# Mutational analysis of a nanobody against a ChrR-like cupin protein

The surface covered by the nanobody spanned strands, loops and helices of a ChrR-like cupin domain-containing protein from Alcaligenaceae. It combined a nonpolar patch of tryptophan, proline and alanine residues with several glutamates and arginines. All structures and binding outcomes described here were computed, not measured.

Target sequence: MEENTMGHGIAGGTGLAARNEAPELIRALDRDDERCWVPLAPGAWFYPMAFDVRNGVWHSVFRVAPGAQLPTHYHLGRVVGCTLRGRWHYRERDWEHRPGSYLLEVPGDSHTFEVIGEETVELFTVNEGGFLLLDERGDVTGITDVLLRLEQARAHYERVGLGRAAIDSLIR

Starting nanobody sequence: EVQLVESGGGLVQAGGSLRLSCAASGSTFNRFEMGWYRQAPGKQRVVVASITFSGIGMYSNSVKGRFTISRDNAKNTVYLQMNSLKPEDTAVYYCWLLGSNGRSYWGQGTQVTVSS

A model of the two together, with the target as the first chain:
């Protein structure tokens, strides 16, 4: 058994070949296959991209139709995002996002998502840690985290015939 | 061009029921989502219920348990069964369709009035 290969430090850098056996994750946004969009509320869905369950992080495209009534939420972690389609803002802010807008949010702020205009918004996000849902009084009514999103995606994909395995392949 | 035609609105006593219908025509969209919005006097138009092409319905908290959304894909028609109606449900109800181009399409609206 050759467990020690005599300092196989690769001159010229070839010894840095990837040895992580977990597969790379490549996933297209098939925006027109409605089965792939997991409903969350009237006028709100997500398209799962990755479930990094060990770190409590999920990646998805969040889709929101005009007039959707989304609860105020309080982020427990960082959010990184990029707007792919539509215009939107947080009600608490006077700046707006458009296709190409980059978003970096720090934890500890509460805000309320709102679509501007008549075009549905699609926003790619990486959500770390999760968020609390708040009512009008500021009381916590719920929590969203990677495990809830994973179970929502599993249940939906099973129901629509895409299969749970398609979701489980997105776990990292 | 997508056209949405609503029917079934009217005047009803509190506690009563109505069934709204909306037929879509002129659409070439496959596997589109549909729903119902409402606009009360002086208020924004807000979503009430939506339904995926595969039949999964979602509801706002104000109507959950009282309203049921359904669709007939062969007829491109969406329905809203409205039970246990309250005066607060008084509004113009709009049929809605989400096209694959990401745009929302709206019907002309049908008035629902719930008397106390």
């Amino acid at each position: 058994m050759e467990e020690n290969t005599m300092g196989h430090g690769i001159a010229g850098g070839t010894g840095l070949a990837a040895r992580n056996e977990a597969p790379e994750l490549i996933r297209a946004l098939d925006r027109d296959d409605e089965r792939c969009w997991v409903p969350l509320a009237p006028g709100a869905w997500f398209y799962p991209m990755a479930f990094d369950v060990r770190n409590g992080v999920w990646h998805s495209v969040f889709r929101v139709a005009p007039g959707a009534q989304l609860p105020t939420h309080y982020h427990l972690g960082r959010v990184v995002g990029c707007t792919l389609r539509g215009r939107w803002h947080y009600r608490e802010r006077d700046w707006e996002h458009r296709p190409g807008s980059y978003l970096l949010e720090v934890p500890g702020d509460s805000h309320t998502f709102e679509v501007i205009g008549e075009e549905t918004v699609e926003l790619f996000t990486v959500n770390e840690g999760g968020f609390l849902l708040l009512d009008e009084r500021g009381d916590v009514t719920g929590i969203t985290d990677v495990l809830l999103r994973l179970e929502q995606a599993r249940a939906h994909y099973e129901r629509v015939g895409l299969g749970r395995a398609a979701i489980d392949s997105l776990i990292r | 061009e997508v056209q949405l035609v609503e029917s079934g609105g009217g005047l009803v006593q509190a506690g009563g029921s109505l069934r709204l219908s909306c037929a879509a025509s002129g659409s070439t969209f496959n596997r589109f989502e549909m729903g119902w919005y409402r606009q009360a006097p002086g208020k924004q138009r807000v979503v009430v219920a939506s339904i995926t092409f595969s039949g999964i319905g979602m509801y706002s908290n104000s109507v959950k348990g009282r309203f049921t959304i359904s669709r007939d894909n062969a007829k491109n028609t969406v329905y809203l069964q409205m039970n246990s109606l309250k005066p607060e449900d008084t509004a113009v109800y709009y049929c809605w369709l989400l096209g694959s181009n990401g745009r929302s399409y709206w019907g002309q609206g049908t008035q629902v009035t719930v008397s106390s």

Numbering runs sequentially along each chain rather than following an antibody scheme. In the starting model, all three binding loops (CDR1 to CDR3) met the target, as did the binder's framework residues Y37, V46, V47 and W106. Each mutant was made from the best nanobody so far, the running best, and compared with it.

## 1. Position 104

The first mutation was S to D at position 104, in CDR3, where the serine grazed target P66, E118 and T120. Predicted affinity was far lower, and the starting design was retained. The mutant could not be placed reliably on the target, possibly because a larger, negative side chain was ill suited to a site beside target E118.

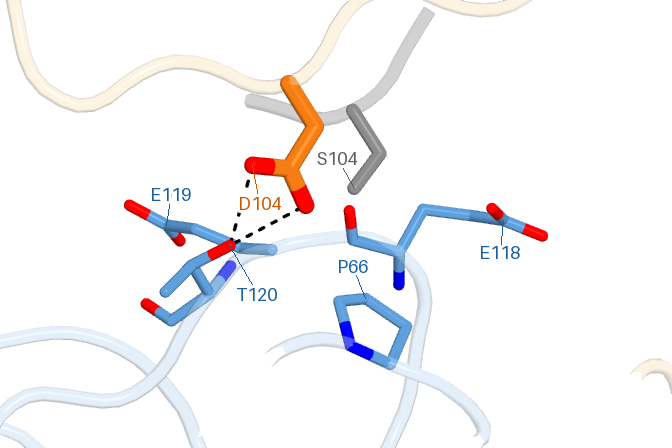
S to D at position 104 near target P66, E118, E119 and T120, with the old side chain gray, the new one orange and target residues blue. The close-ups each come from a single predicted structure, whose polar contacts are dashed; some don't hold up in repeat predictions, and the text doesn't count them.

## 2. Positions 33 and 98

This mutant combined E to A at position 33 (CDR1) with L to Q at position 98 (CDR3). Both original residues rested against target W45, while E33 also hydrogen-bonded to it and lay near target E34. The pair was expected to enhance affinity and became the running best.

A33 still touched target W45, and Q98 hydrogen-bonded to target R63 and leaned on T120. Binder F32, S54 and S104 also gained contacts. Relief of repulsion between the glutamates plausibly helped, although this mutant could not separate the mutations.

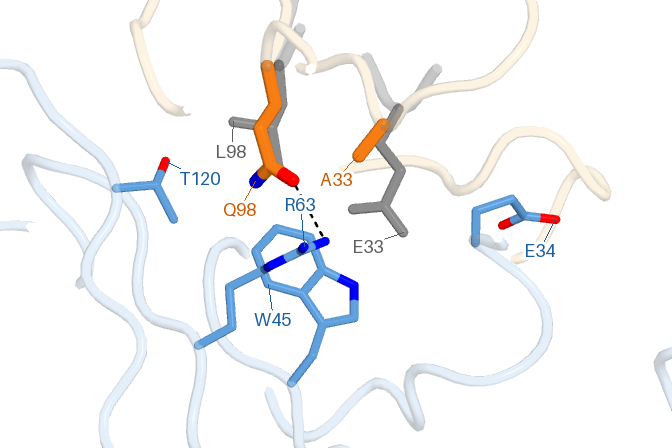
E to A at position 33 and L to Q at position 98, with target E34, W45, R63 and T120.

## 3. Position 104

S to D at position 104 recurred in the new background, where the serine's side chain and backbone hydrogen-bonded to the backbone of target E118. Predicted affinity fell sharply, and no dependable complex emerged. Aspartate may have disturbed that pairing while bringing like charges together.

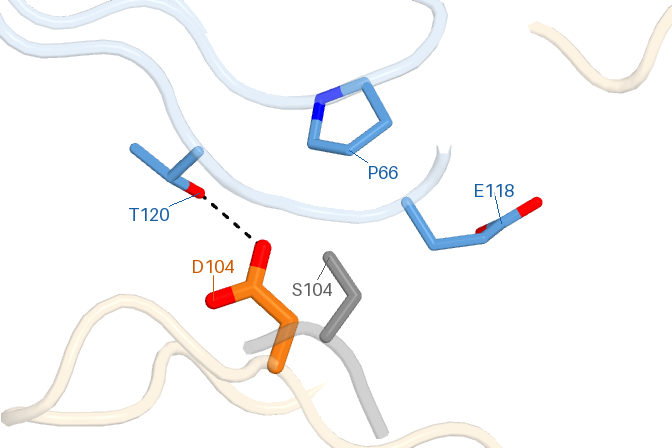
S to D at position 104, beside target P66, E118 and T120.

## 4. Position 56

In CDR2, I to V at position 56 shortened a side chain lying against target R159. Predicted affinity was essentially unchanged, so isoleucine stayed. Valine touched target P39 as well as R159, while binder F32 lost contact with target D32. The site apparently accepted either branched, nonpolar residue.

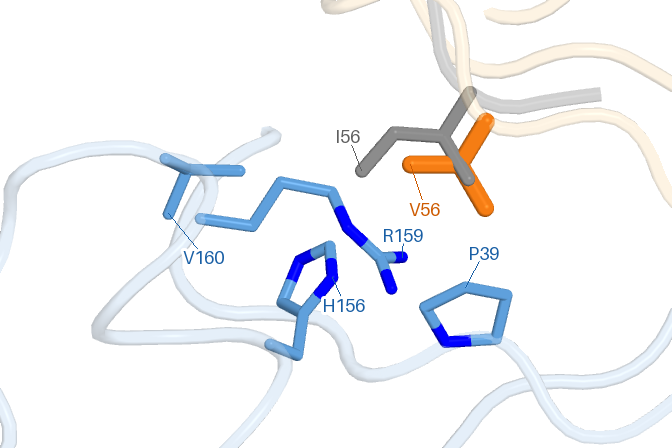
I to V at position 56, with target P39, H156, R159 and V160.

## 5. Position 104

S to M at position 104 replaced the serine bonded to the backbone of target E118 with a long, neutral residue. This was expected to reduce affinity greatly, and the binding mode was unresolved. Because methionine fared as poorly as aspartate, charge alone seemed an insufficient explanation; limited space or loss of the hydroxyl could account for both.

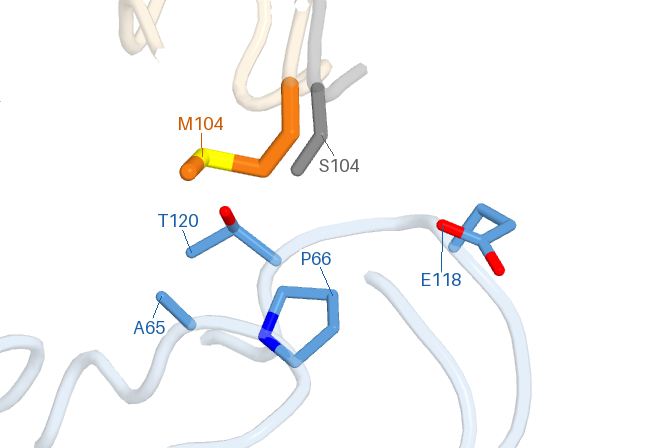
S to M at position 104, near target A65, P66, E118 and T120.

## 6. Positions 50, 56, 59 and 103

In CDR2, S to T at position 50, I to Y at position 56 and Y to R at position 59 accompanied R to F at position 103 in CDR3. S50 had hydrogen-bonded to the backbone of target G43, and I56 had rested on target R159. Y59 and R103 had only brushed target P42 and E118, respectively.

Predicted affinity was much lower. Without a trustworthy model of the complex, the loss could not be assigned to any one mutation.

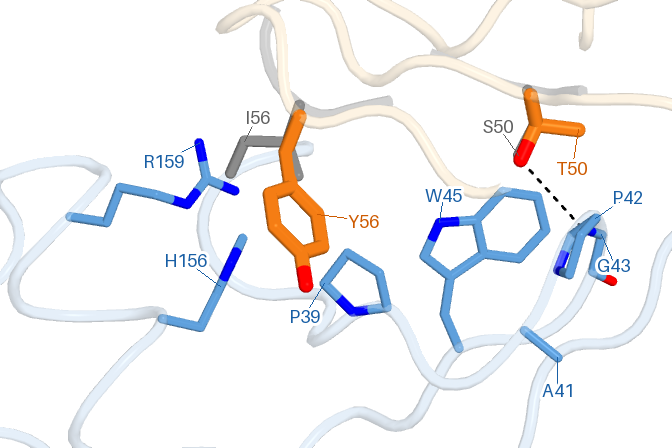
S to T at position 50 and I to Y at position 56, with target P42, G43, W45 and R159.

## 7. Positions 50 and 101

S to N at position 50 was paired with N to E at position 101 (CDR3). The serine had bonded to the backbone of target G43, whereas the asparagine had lightly touched target R85 and E119. A large drop in predicted affinity followed.

E101 formed a salt bridge and other contacts with target R85, but N50 lacked the bond to target G43, and binder A33 came away from target W45. These losses may have outweighed the favorable charge pair.

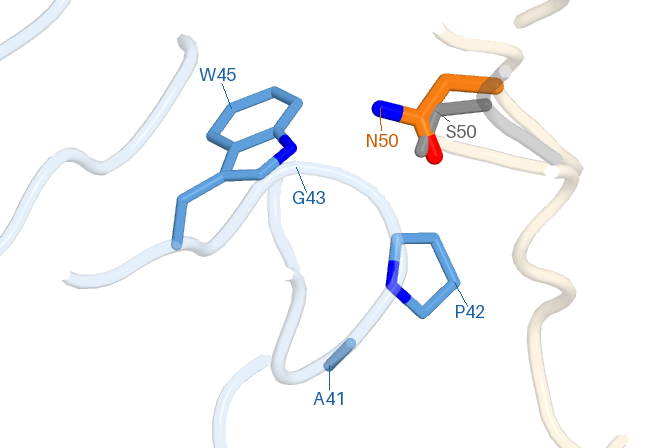
S to N at position 50, beside target A41, P42, G43 and W45.

## 8. Positions 52, 55, 96 and 102

This mutant carried T to R at position 52 and G to Y at position 55 in CDR2, plus W to V at position 96 and G to S at position 102 in CDR3. T52 had skimmed target E34, P39 and W45, and G55 had no consistent partner. W96 had lain against target W45 and A65, while G102 had paired backbones with target T120.

Together they were expected to reduce affinity severely. No reliable placement was found, leaving both crowding and lost tryptophan packing as possible causes.

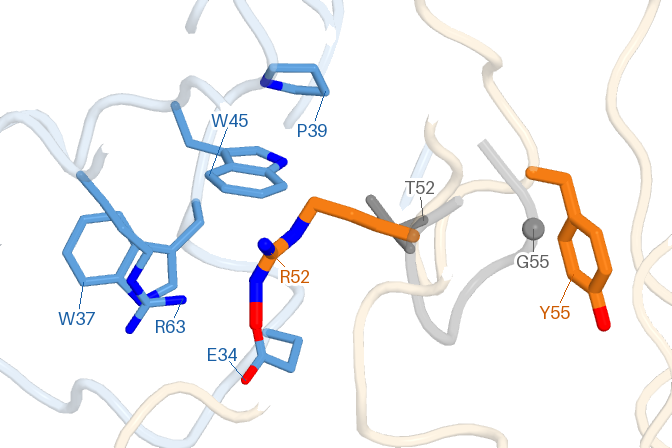
T to R at position 52 and G to Y at position 55, with target E34, W37, P39, W45 and R63.

## 9. Positions 102 and 103

G to Y at position 102 came with R to S at position 103. The glycine had shared a backbone hydrogen bond with target T120, and the arginine had scarcely reached target E118. The mutant's predicted affinity was far lower.

Y102 kept the backbone bond and added contacts with target R31, D32, R63 and R85, while S103 remained peripheral. However, binder F32, S54 and W96 lost interactions with target D32, E34 and W45, respectively. Accommodating the ring may have shifted the interface, although the lost positive charge could also have mattered.

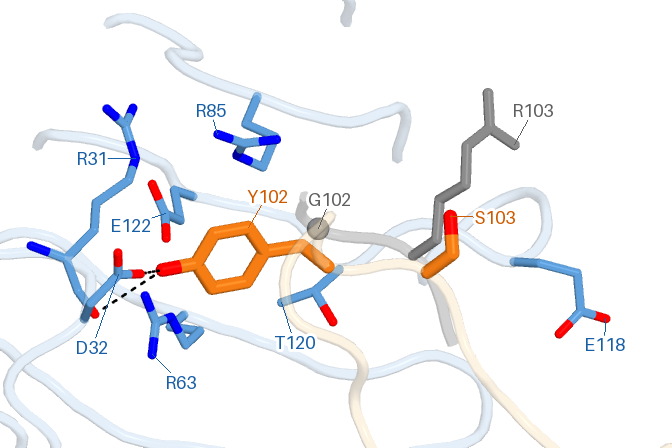
G to Y at position 102 and R to S at position 103, with target R31, D32, R63, R85, E118 and T120.

## 10. Positions 50, 52, 100 and 104

The mutations were S to N at position 50, T to Q at position 52, S to D at position 100 (CDR3) and S to A at position 104. The serines had hydrogen-bonded to target G43, R85 and E118, respectively, and T52 had made glancing contact with target E34, P39 and W45.

Predicted affinity dropped steeply, with no credible binding mode. Positions 50 and 104 had both featured in earlier losses, but neither was isolated here.

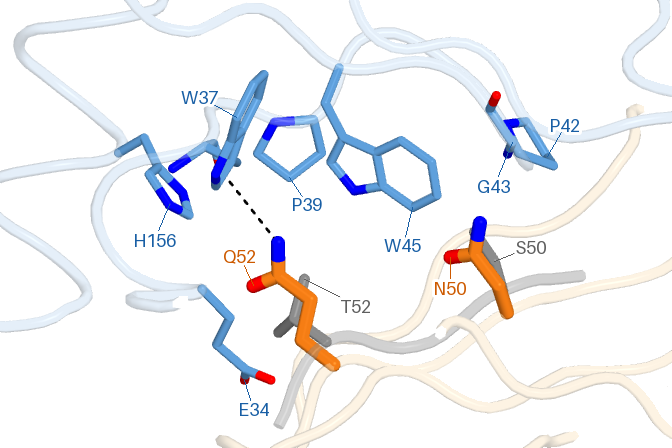
S to N at position 50 and T to Q at position 52, near target E34, P39, P42, G43 and W45.

## 11. Position 53

F to R at position 53 altered a CDR2 residue that lay against target E34 and bonded to it through the backbone. Predicted affinity was higher, and R53 joined A33 and Q98 in the running best.

Arginine stayed against target E34 and hydrogen-bonded to the backbone of D32, so its positive charge probably suited this acidic stretch. Binder F32 moved from target D32 onto E34, W37 and W45. Meanwhile, binder W96 left target W45, and binder S104 lost its bonding to target E118.

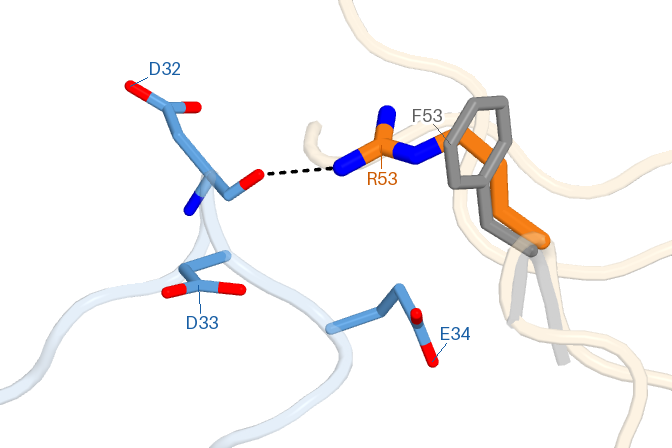
F to R at position 53, with target D32, D33 and E34.

## 12. Positions 56 and 104

I to V at position 56 was combined with S to D at position 104. The isoleucine had contacted target R159, and the serine now only grazed target P66 and E118. The combination was expected to reduce affinity markedly and gave no dependable complex. Since valine alone had been neutral, aspartate was the likelier cause.

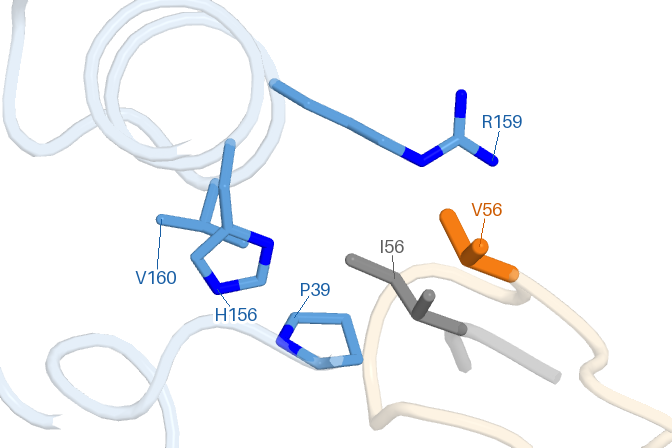
I to V at position 56, near target P39, H156, R159 and V160.

## 13. Positions 58 and 104

M to A at position 58 (CDR2) accompanied S to D at position 104. Methionine had stretched along target P39, L40, A41 and P42, while serine sat loosely by target P66 and E118. Predicted affinity was far lower, and the placement was uncertain. Aspartate could have explained the whole loss, so little was learned about alanine.

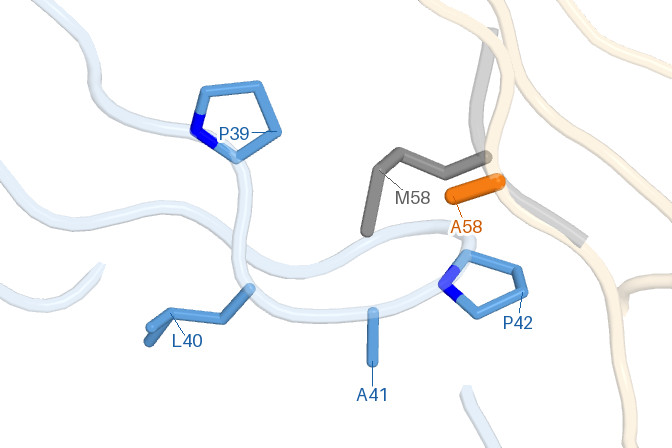
M to A at position 58, with target P39, L40, A41 and P42.

## 14. Positions 56 and 101

I to V at position 56 and N to S at position 101 changed residues that had, respectively, rested on target R159 and made a backbone hydrogen bond to target R85. Predicted affinity held about level, leaving the running best in place.

V56 touched target P39, H156 and R159, and S101 preserved the bond to target R85. That bond used the binder's backbone, which may explain why either side chain served.

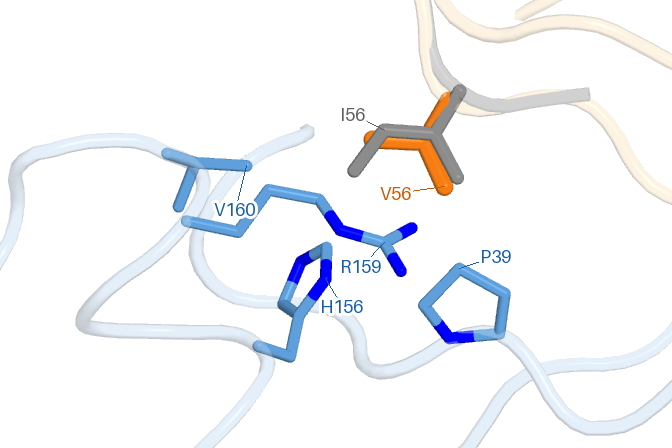
I to V at position 56, beside target P39, H156, R159 and V160.

## 15. Position 98

Q to L at position 98 restored the starting residue in place of a glutamine hydrogen-bonded to target R63 and T120. No appreciable change in affinity was predicted, and glutamine was kept.

Leucine returned to target W45, perhaps offsetting the lost glutamine bonds and the contacts lost by binder T52, G99 and W106. Although the background differed, this suggested that the gain in mutant 2 came mainly from position 33.

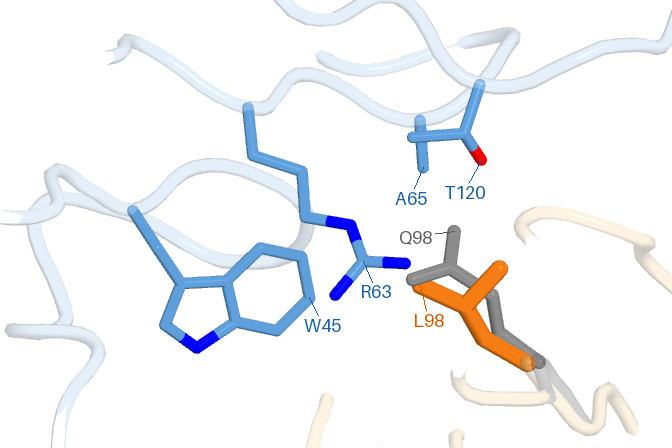
Q to L at position 98, with target W45, R63, A65 and T120.

## 16. Positions 57, 58, 99 and 101

CDR2 received G to A at position 57 and M to A at position 58, and CDR3 received G to K at position 99 and N to S at position 101. G57 had no stable contact, and M58 had covered target P39 to P42. The backbones of G99 and N101 had bonded to target R63 and R85, respectively. The set was expected to enhance affinity and became the running best.

A57 still had no steady partner, A58 touched only target A41 and P42, and K99 and S101 kept the backbone bonds. Binder I56 reached target H156 and binder S100 bonded to target R63, while binder Y37, Q98 and W106 gave up contacts. These exchanges did not clearly explain the gain or single out a mutation.

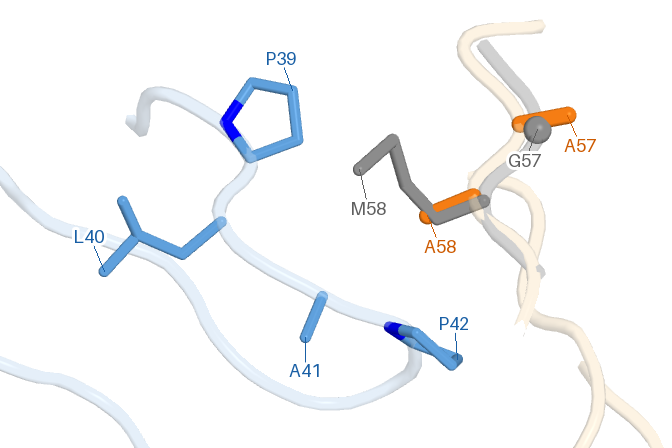
G to A at position 57 and M to A at position 58, near target P39, L40, A41 and P42.

## 17. Position 98

Q to K at position 98 replaced the glutamine bonded to target R63 and T120. Predicted affinity was much lower, and no reliable complex was obtained. Because neutral glutamine and leucine were both tolerated, a positive charge beside target R63 was the probable difficulty.

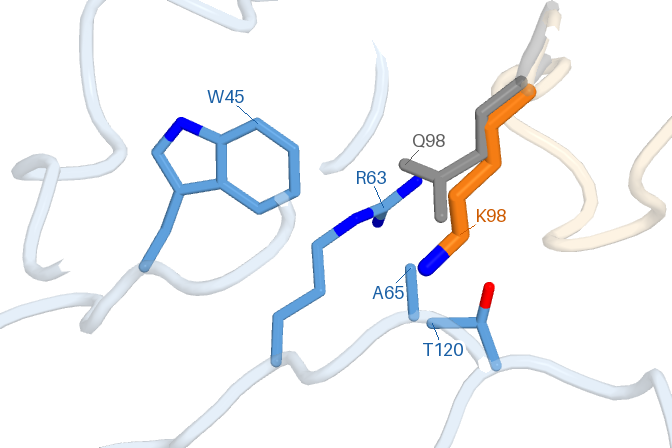
Q to K at position 98, overlaid on the earlier design's pose, with target W45, R63, A65 and T120.

## The resulting design and the target's preferences

Mutant 16 was the best overall, with far higher predicted affinity than the starting nanobody. It carried A33, R53, A57, A58, Q98, K99 and S101.

Final sequence: EVQLVESGGGLVQAGGSLRLSCAASGSTFNRFAMGWYRQAPGKQRVVVASITRSGIAAYSNSVKGRFTISRDNAKNTVYLQMNSLKPEDTAVYYCWLQKSSGRSYWGQGTQVTVSS

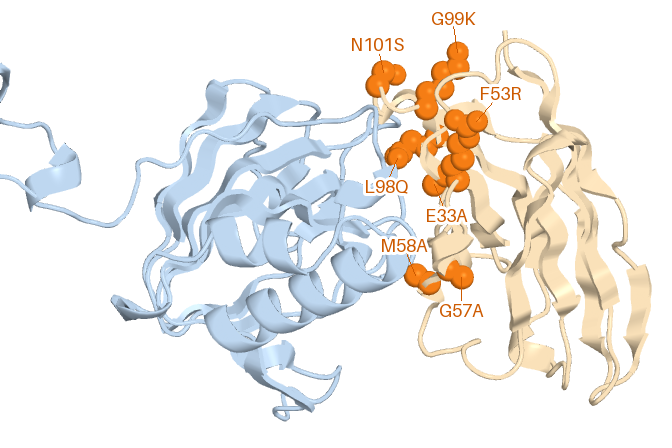
The whole final complex, with the target pale blue, the binder pale orange and side chains differing from the start as orange spheres.

The predictions favored nonpolar cover for the target's nonpolar patch. Binder F32, A33 and T52 lay on target W45, binder V47 and A58 on target P42, and binder Y37, W96 and W106 around target A65 and P66. Isoleucine or valine served at position 56, beside target R159. CDR3 residues 99 to 102 added backbone hydrogen bonds to target R63, R85 and T120.

Near the acidic stretch around target E34, the predictions favored a small neutral residue at position 33 and arginine at position 53. Beside target R63, they accepted glutamine or leucine at position 98 but disfavored lysine. They supported keeping serine at position 104 and avoiding aspartate or methionine there. Less certainly, because these positions changed only in combinations, they favored retaining S50 and G102 over larger residues, even when a mutant offered additional contacts.